Designing a nanobody against a TIGR02293 family antitoxin

The target is the antitoxin component of a toxin-antitoxin system, from the TIGR02293 family. The binding site combines helical surface, an internal loop and the protein's C-terminal tail. All structures and binding outcomes here come from computation, not measurement.

Target sequence: MTTVSPAKIAAVMALTPLPRSFAELDDRVRGGLPKSALRASVEHVARTTEERRNLLFRIIPEATFKRRRDLLNPDESEKAERLARVFATAEYVWDSEADAREFLNIPHPLLDGRTPLDVSMTELGARRVEELLWKLFYGIPA

Starting nanobody: DVQLQASGGGSVQAGGSLRLSCVASQNLFGINMLGWYRQVPGSQRERVALILFDVKTYAGSVEGRFTISRDNAKNSIYLQMNNLKPEDSAVYYCRAKYKRSYWGQGTQVTVSS

Modelled complex:
Amino acid sequence: MTTVSPAKIAAVMALTPLPRSFAELDDRVRGGLPKSALRASVEHVARTTEERRNLLFRIIPEATFKRRRDLLNPDESEKAERLARVFATAEYVWDSEADAREFLNIPHPLLDGRTPLDVSMTELGARRVEELLWKLFYGIPA
Amino acid sequence: DVQLQASGGGSVQAGGSLRLSCVASQNLFGINMLGWYRQVPGSQRERVALILFDVKTYAGSVEGRFTISRDNAKNSIYLQMNNLKPEDSAVYYCRAKYKRSYWGQGTQVTVSS
């Protein structure tokens, strides 16, 4: 399955310096990403301040997020990377941040009437959304 | 490169109908995203209707009034616009996406009260 570069994923999370490989990105995720990585990812996906807040706390409970001093734990970091990967893939395929955001937030019958964002809240759901995006890009039947 | 030629715009009174056409320079087979967008001067281009794979989606403001369709034999995409309102006045652009997006040149729709 095709995937976007680790640099593109990390750019969504506003990580510096950008990783040069998936191994490097994986090491950072396992070591704990900064809270700002999740905030940056949510800001790309959500359309309003209220939607940003709701999405953020859907991924990490509010009390837990507030207790984090600087770094997310590994599980939270994996969720941040997953959201960033889905957005980076949508942005690459749609060649527009605005179009990617719209795609992620509109219900689709191919996803049982759910939004791609909602479907992406699980690992298998995120894979379904990524596969749909690549089928769209390469002209492969659904 | 896919070239798209949009046509069918014009002036019509509120309540009227128009059918927009968009002819592609090559076969539309295998293109999974086709759409119509519109833009009013000074505003961002907005989605009107998309065909994503076999599924049609519409902006809320046009649902029930507009119908998008494709005719692969004629390499064409259509937008049937019924019960037109003054707020539907805009330049309408067709779009096809295969790796990158290809846009038609636009066709003006003007709906008078």

Numbering runs sequentially along each chain, without an antibody scheme. The target's helices offer hydrophobic V93, W94, L132 and L136, along with acidic D99 and E102. The loop spans I106 to L110, and the tail G139 to A142. Each variant substitutes nanobody residues in the best design so far, called the parent sequence.

1. N32G with K99G, applied to this nanobody, yields a looser predicted binder. In CDR1, N32 hydrogen-bonds to the backbone of target K135 and I140, and glycine loses both bonds. In CDR3, G99 keeps its backbone bond to target F137 but stops packing against F137 and Y138. Either loss could contribute.

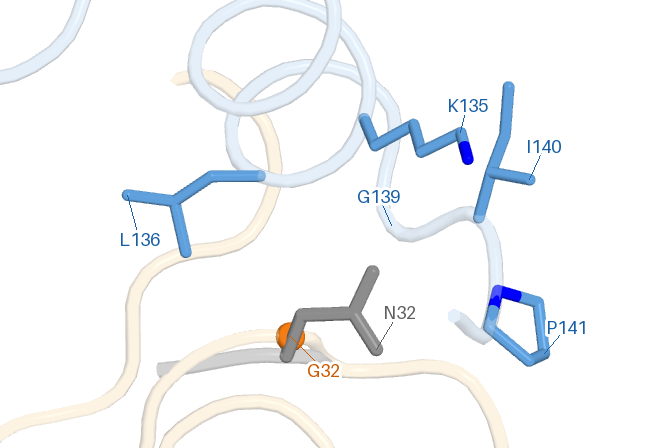
N32G beside target K135, L136 and I140, with the old side chain in gray, the new residue in orange and the target in blue. Only one of the repeated predictions is pictured each time, with dashes for its possible hydrogen bonds; the discussion ignores those that don't recur across predictions.

2. The N32D and F53L variant's predicted binding falls far below the parent sequence's. In CDR2, the F53 ring normally nestles among target L110, L132, K135, L136 and A142. Leucine may underfill that space, and aspartate cannot donate hydrogen bonds as asparagine does, but no reliable bound structure emerges to check either idea.

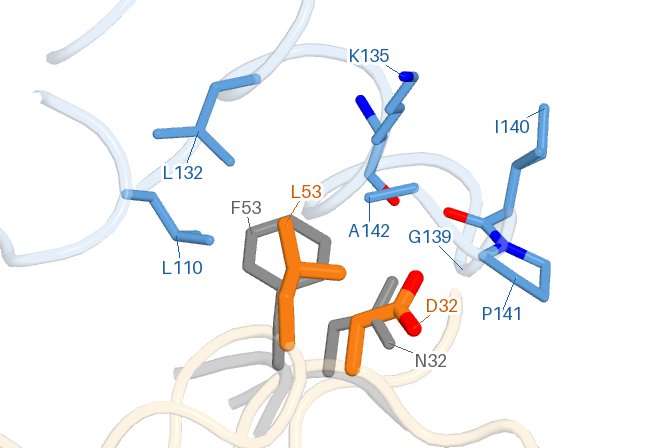
F53L and N32D with target L110, L132, K135 and I140.

3. As long as L52N and S101A are included, the nanobody is expected to badly underperform the parent sequence. L52 rests against target W94, H108 and L136, whereas S101 only grazes W94. A polar amide probably suits this greasy patch poorly, though the variant cannot be placed with confidence.

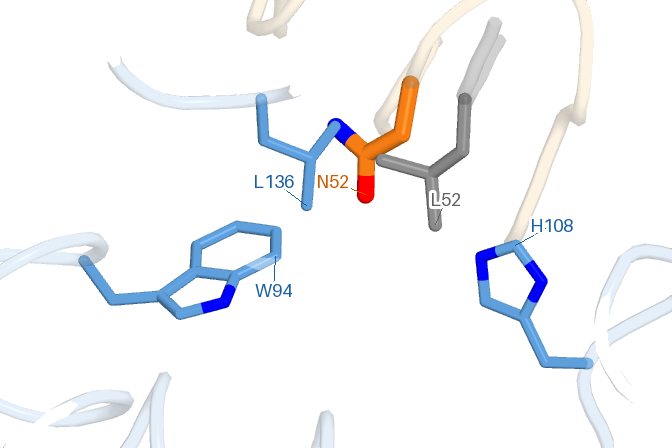
L52N with target W94, H108 and L136.

4. N32S with R95M leaves the modelled hold on the target looser. Serine bonds to the backbone of target L136 instead of K135 and I140. Methionine gives up R95's salt bridge to target D99 and its contact with W94. Nanobody Y37 picks up a hydrogen bond to D99, apparently without making up the difference.

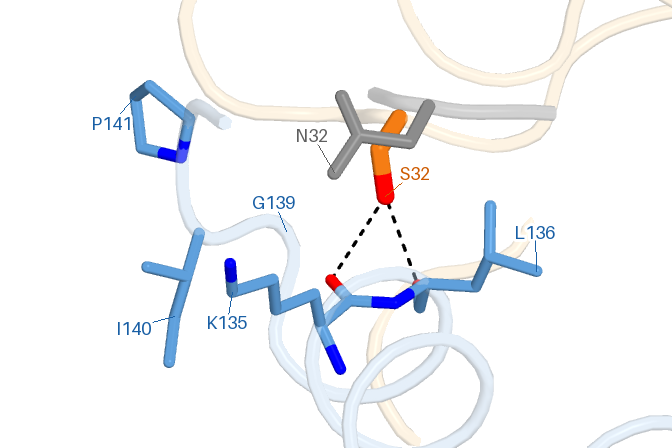
N32S with target K135, L136 and I140.

5. Applying N32L and K99V yields weaker predicted binding. Leucine lies against target L136, G139 and I140, but its side chain cannot hydrogen-bond. V99 loses the backbone bond to target F137, and neighbouring nanobody Y98 lets go of target Y138 and G139, so both loops lose anchors.

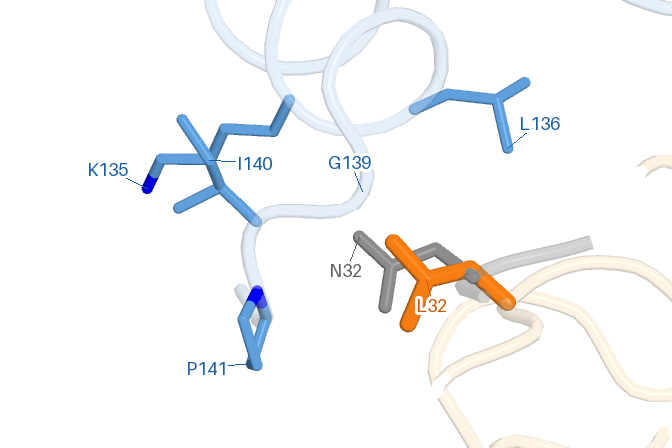
N32L with target L136, G139 and I140.

6. The F53Y and Y98Q variant's computed binding trails the parent sequence's by a wide margin. Y53 adds hydrogen bonds to the backbone of target K135, L136 and I140. However, Q98 loses the ring's packing against target Y138 and G139, and nanobody K99 loses its backbone bond. The CDR3 losses may outweigh the new bonds, or burying a hydroxyl may itself be costly.

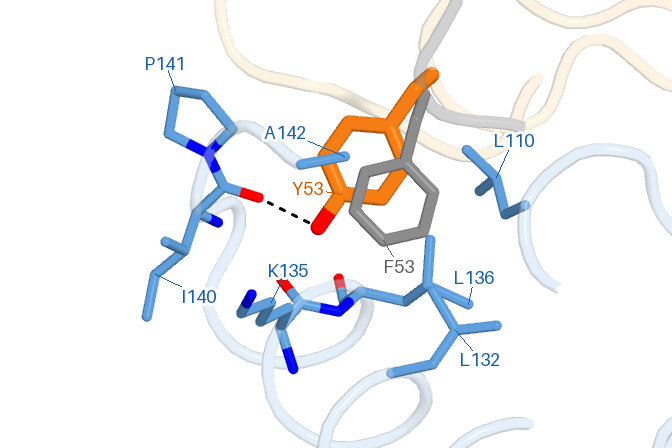
F53Y with target K135, L136 and I140.

7. With G30L and F53D included, the nanobody is predicted to bind far more weakly than the parent sequence. No dependable complex emerges. G30 has little contact to lose, so the likelier culprit is a charge facing target L110, L132 and L136, although losing glycine's flexibility could also matter.

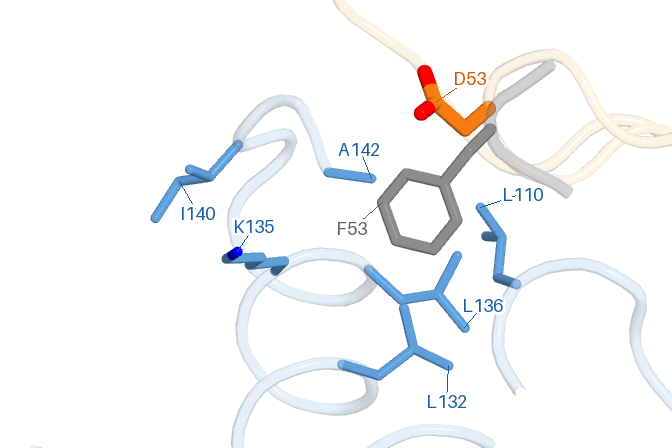
F53D, laid onto the parent's pose, with target L110, L132 and L136.

8. L52A with V55I leaves the predicted grip much looser. I55 touches target P109 just as valine does. Alanine, however, no longer reaches target W94 or H108 and only brushes L136, suggesting a gap in the hydrophobic interface.

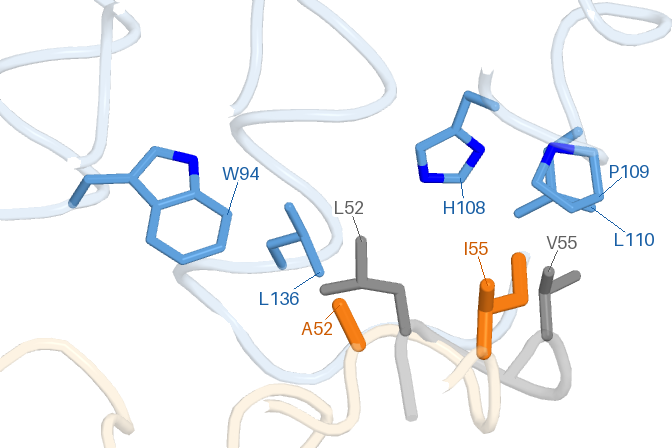
L52A and V55I with target W94, H108, P109 and L136.

9. L52P and R95H together yield a far looser modelled binder, with no trustworthy placement on the target. Proline may distort CDR2, and histidine, shorter than arginine and mostly neutral, is unlikely to preserve the salt bridge to target D99.

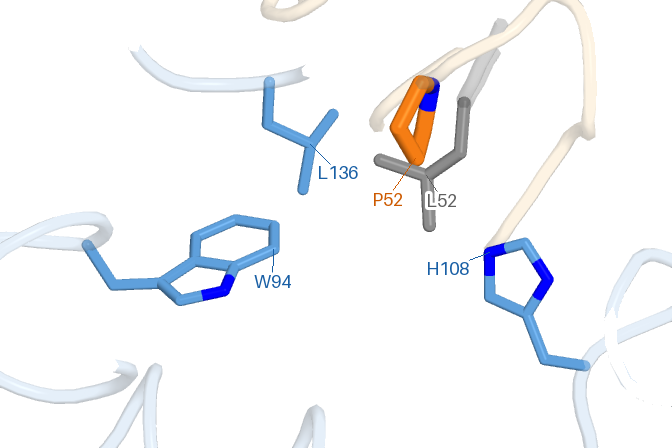
L52P with target W94, H108 and L136.

10. The M33L and V55Y variant outperforms the parent sequence in predicted binding. L33 keeps methionine's contacts with target W94 and L136, while Y55 extends beyond target P109 to L110. Broader coverage of the loop is a plausible reason, though leucine's lower flexibility could help too. Both substitutions carry forward.

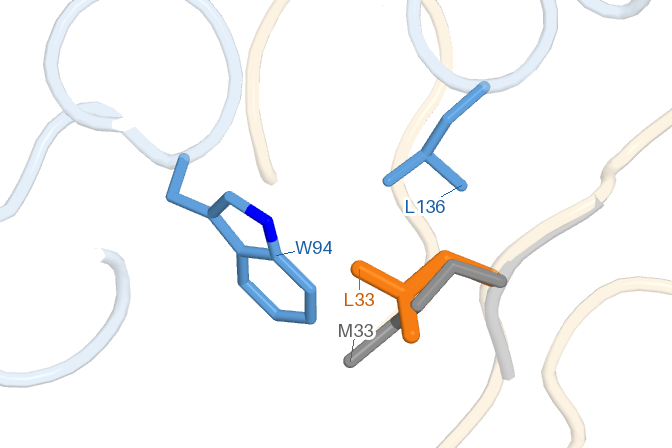
M33L with target W94 and L136.

11. As long as K97L and K99G are included, the nanobody is expected to outbind the parent sequence. L97 gives up a hydrogen bond to the backbone of target V93 but still packs against V93 and W94. G99 retains its backbone bond to target F137. This hydrophobic surface may prefer fewer charged, flexible lysines nearby. Both substitutions are kept, and K99G's presence here hints that N32G drives the loss in variant 1.

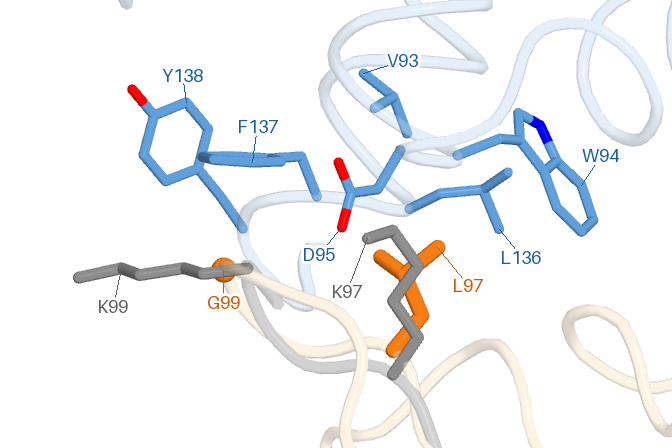
K97L and K99G with target V93, W94 and F137.

12. F53T with G99A leaves the computed hold far looser. A99 preserves the backbone bond to target F137, whereas T53 keeps only target L110 among the ring's former partners. Threonine is probably too small to fill this pocket.

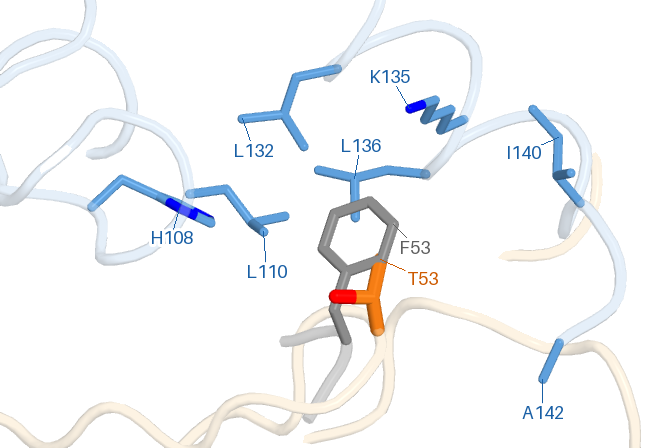
F53T with target L110, L132 and L136.

13. F29S and T57Q, applied together, yield a tighter predicted binder. Position 29 makes no lasting target contact before or after, and Q57 merely skims target I106, P107 and H108, so direct contacts explain little. The effect may be indirect: nanobody L52, Y55 and L97 gain contacts with target F103, H108 and L136, respectively. Both substitutions join the parent sequence.

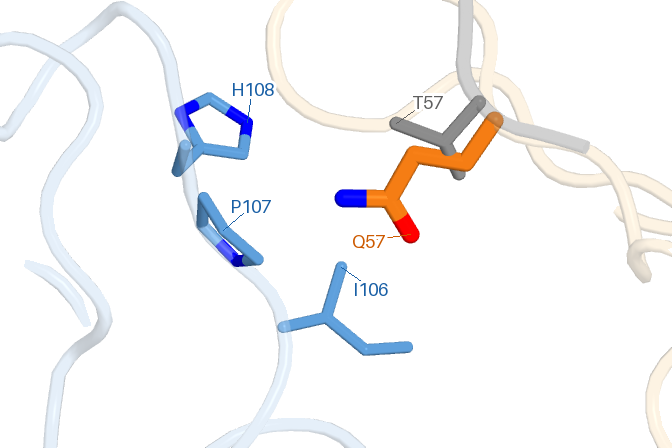
T57Q with target I106, P107 and H108.

14. The N32Y and L52F variant greatly underperforms the parent sequence in modelled binding. Y32 lies against the target's tail but lacks asparagine's bonds to K135 and I140. F52 meets target F103, H108 and L136 as leucine does, perhaps with a poorer fit. New contacts elsewhere, including a backbone bond from nanobody G30 to target I140, do not compensate.

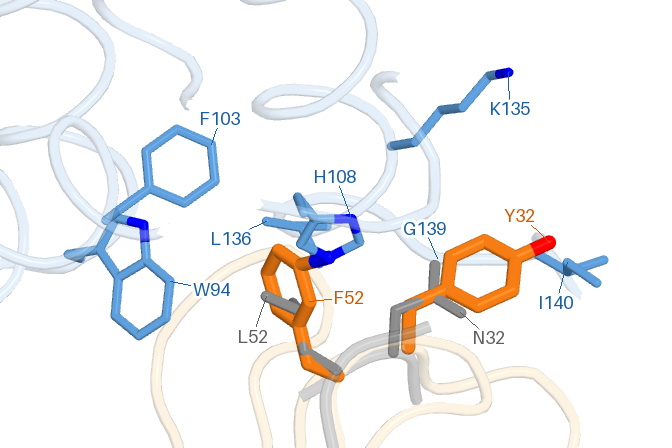
N32Y and L52F with target F103, H108, K135, L136 and I140.

15. With G30R and L33D included, the nanobody is expected to underperform the parent sequence. Position 30 remains at the fringe of target G139. D33 keeps target W94 but loses L136, as do nanobody N32 and L97. A carboxylate is probably unwelcome on this hydrophobic patch.

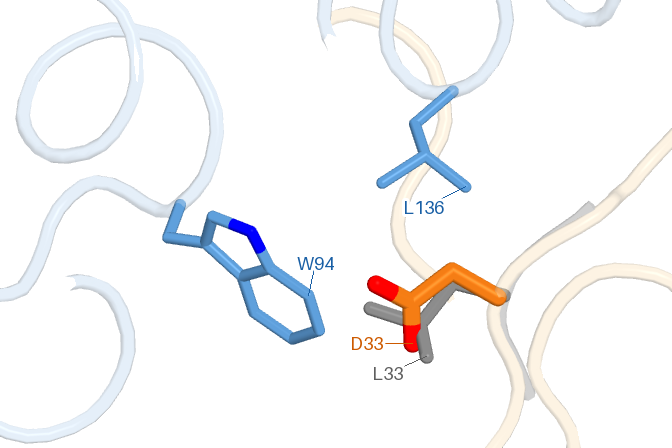
L33D with target W94 and L136.

16. Y98F with R100G leaves the predicted hold about as it was. F98 maintains the packing against target Y138 and G139, suggesting that the hydroxyl is dispensable, and position 100 only grazes target F137 either way. The parent sequence stays unchanged.

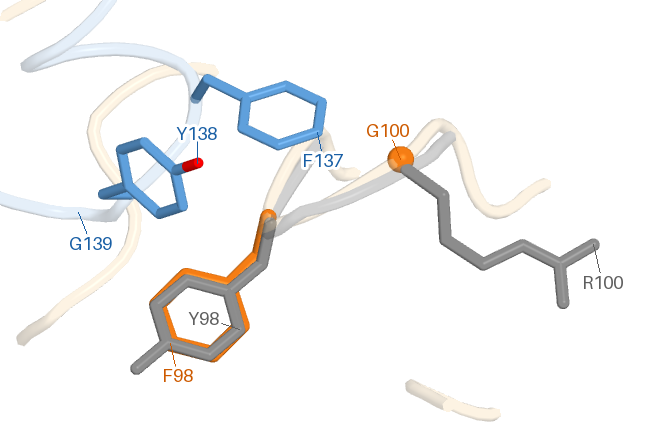
Y98F and R100G with target F137, Y138 and G139.

The best design is variant 13, which carries F29S, M33L, V55Y, T57Q, K97L and K99G. It is predicted to bind far better than the starting nanobody, with a confidently modelled interface.

Final sequence: DVQLQASGGGSVQAGGSLRLSCVASQNLSGINLLGWYRQVPGSQRERVALILFDYKQYAGSVEGRFTISRDNAKNSIYLQMNNLKPEDSAVYYCRALYGRSYWGQGTQVTVSS

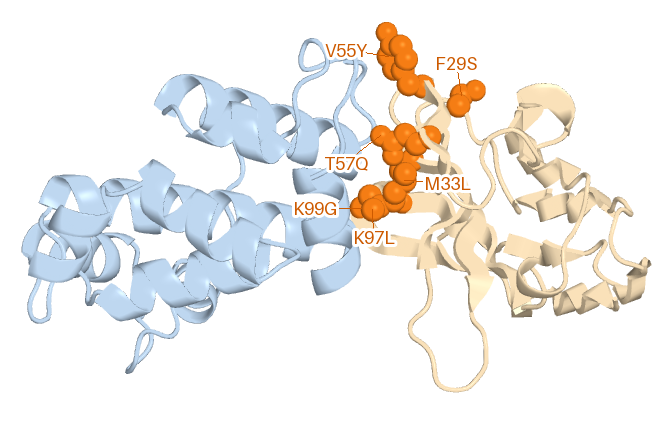
The final complex, with the target in pale blue, the nanobody in pale orange and side chains that differ from the start as orange spheres.

What does this target want? Since the substitutions come in pairs, preferences at single positions are inferences. The predictions favor a closely fitted hydrophobic centre: leucines at nanobody positions 33, 52 and 97 around target W94 and L136, phenylalanine at 53 between target L110, L132 and the tail, and tyrosine at 55 along the target loop.

Around that centre, they favor specific polar anchors: N32 bonding to the target backbone, and R47 and R95 pairing with target E102 and D99. An aromatic ring suits nanobody position 98, while at 99 the backbone bond to target F137 seems to matter more than the side chain.

The predictions argue against replacing N32, L52, F53 or R95, and against putting charge on the hydrophobic patch. Even variants that add contacts can have weaker predicted binding when they give up an existing anchor.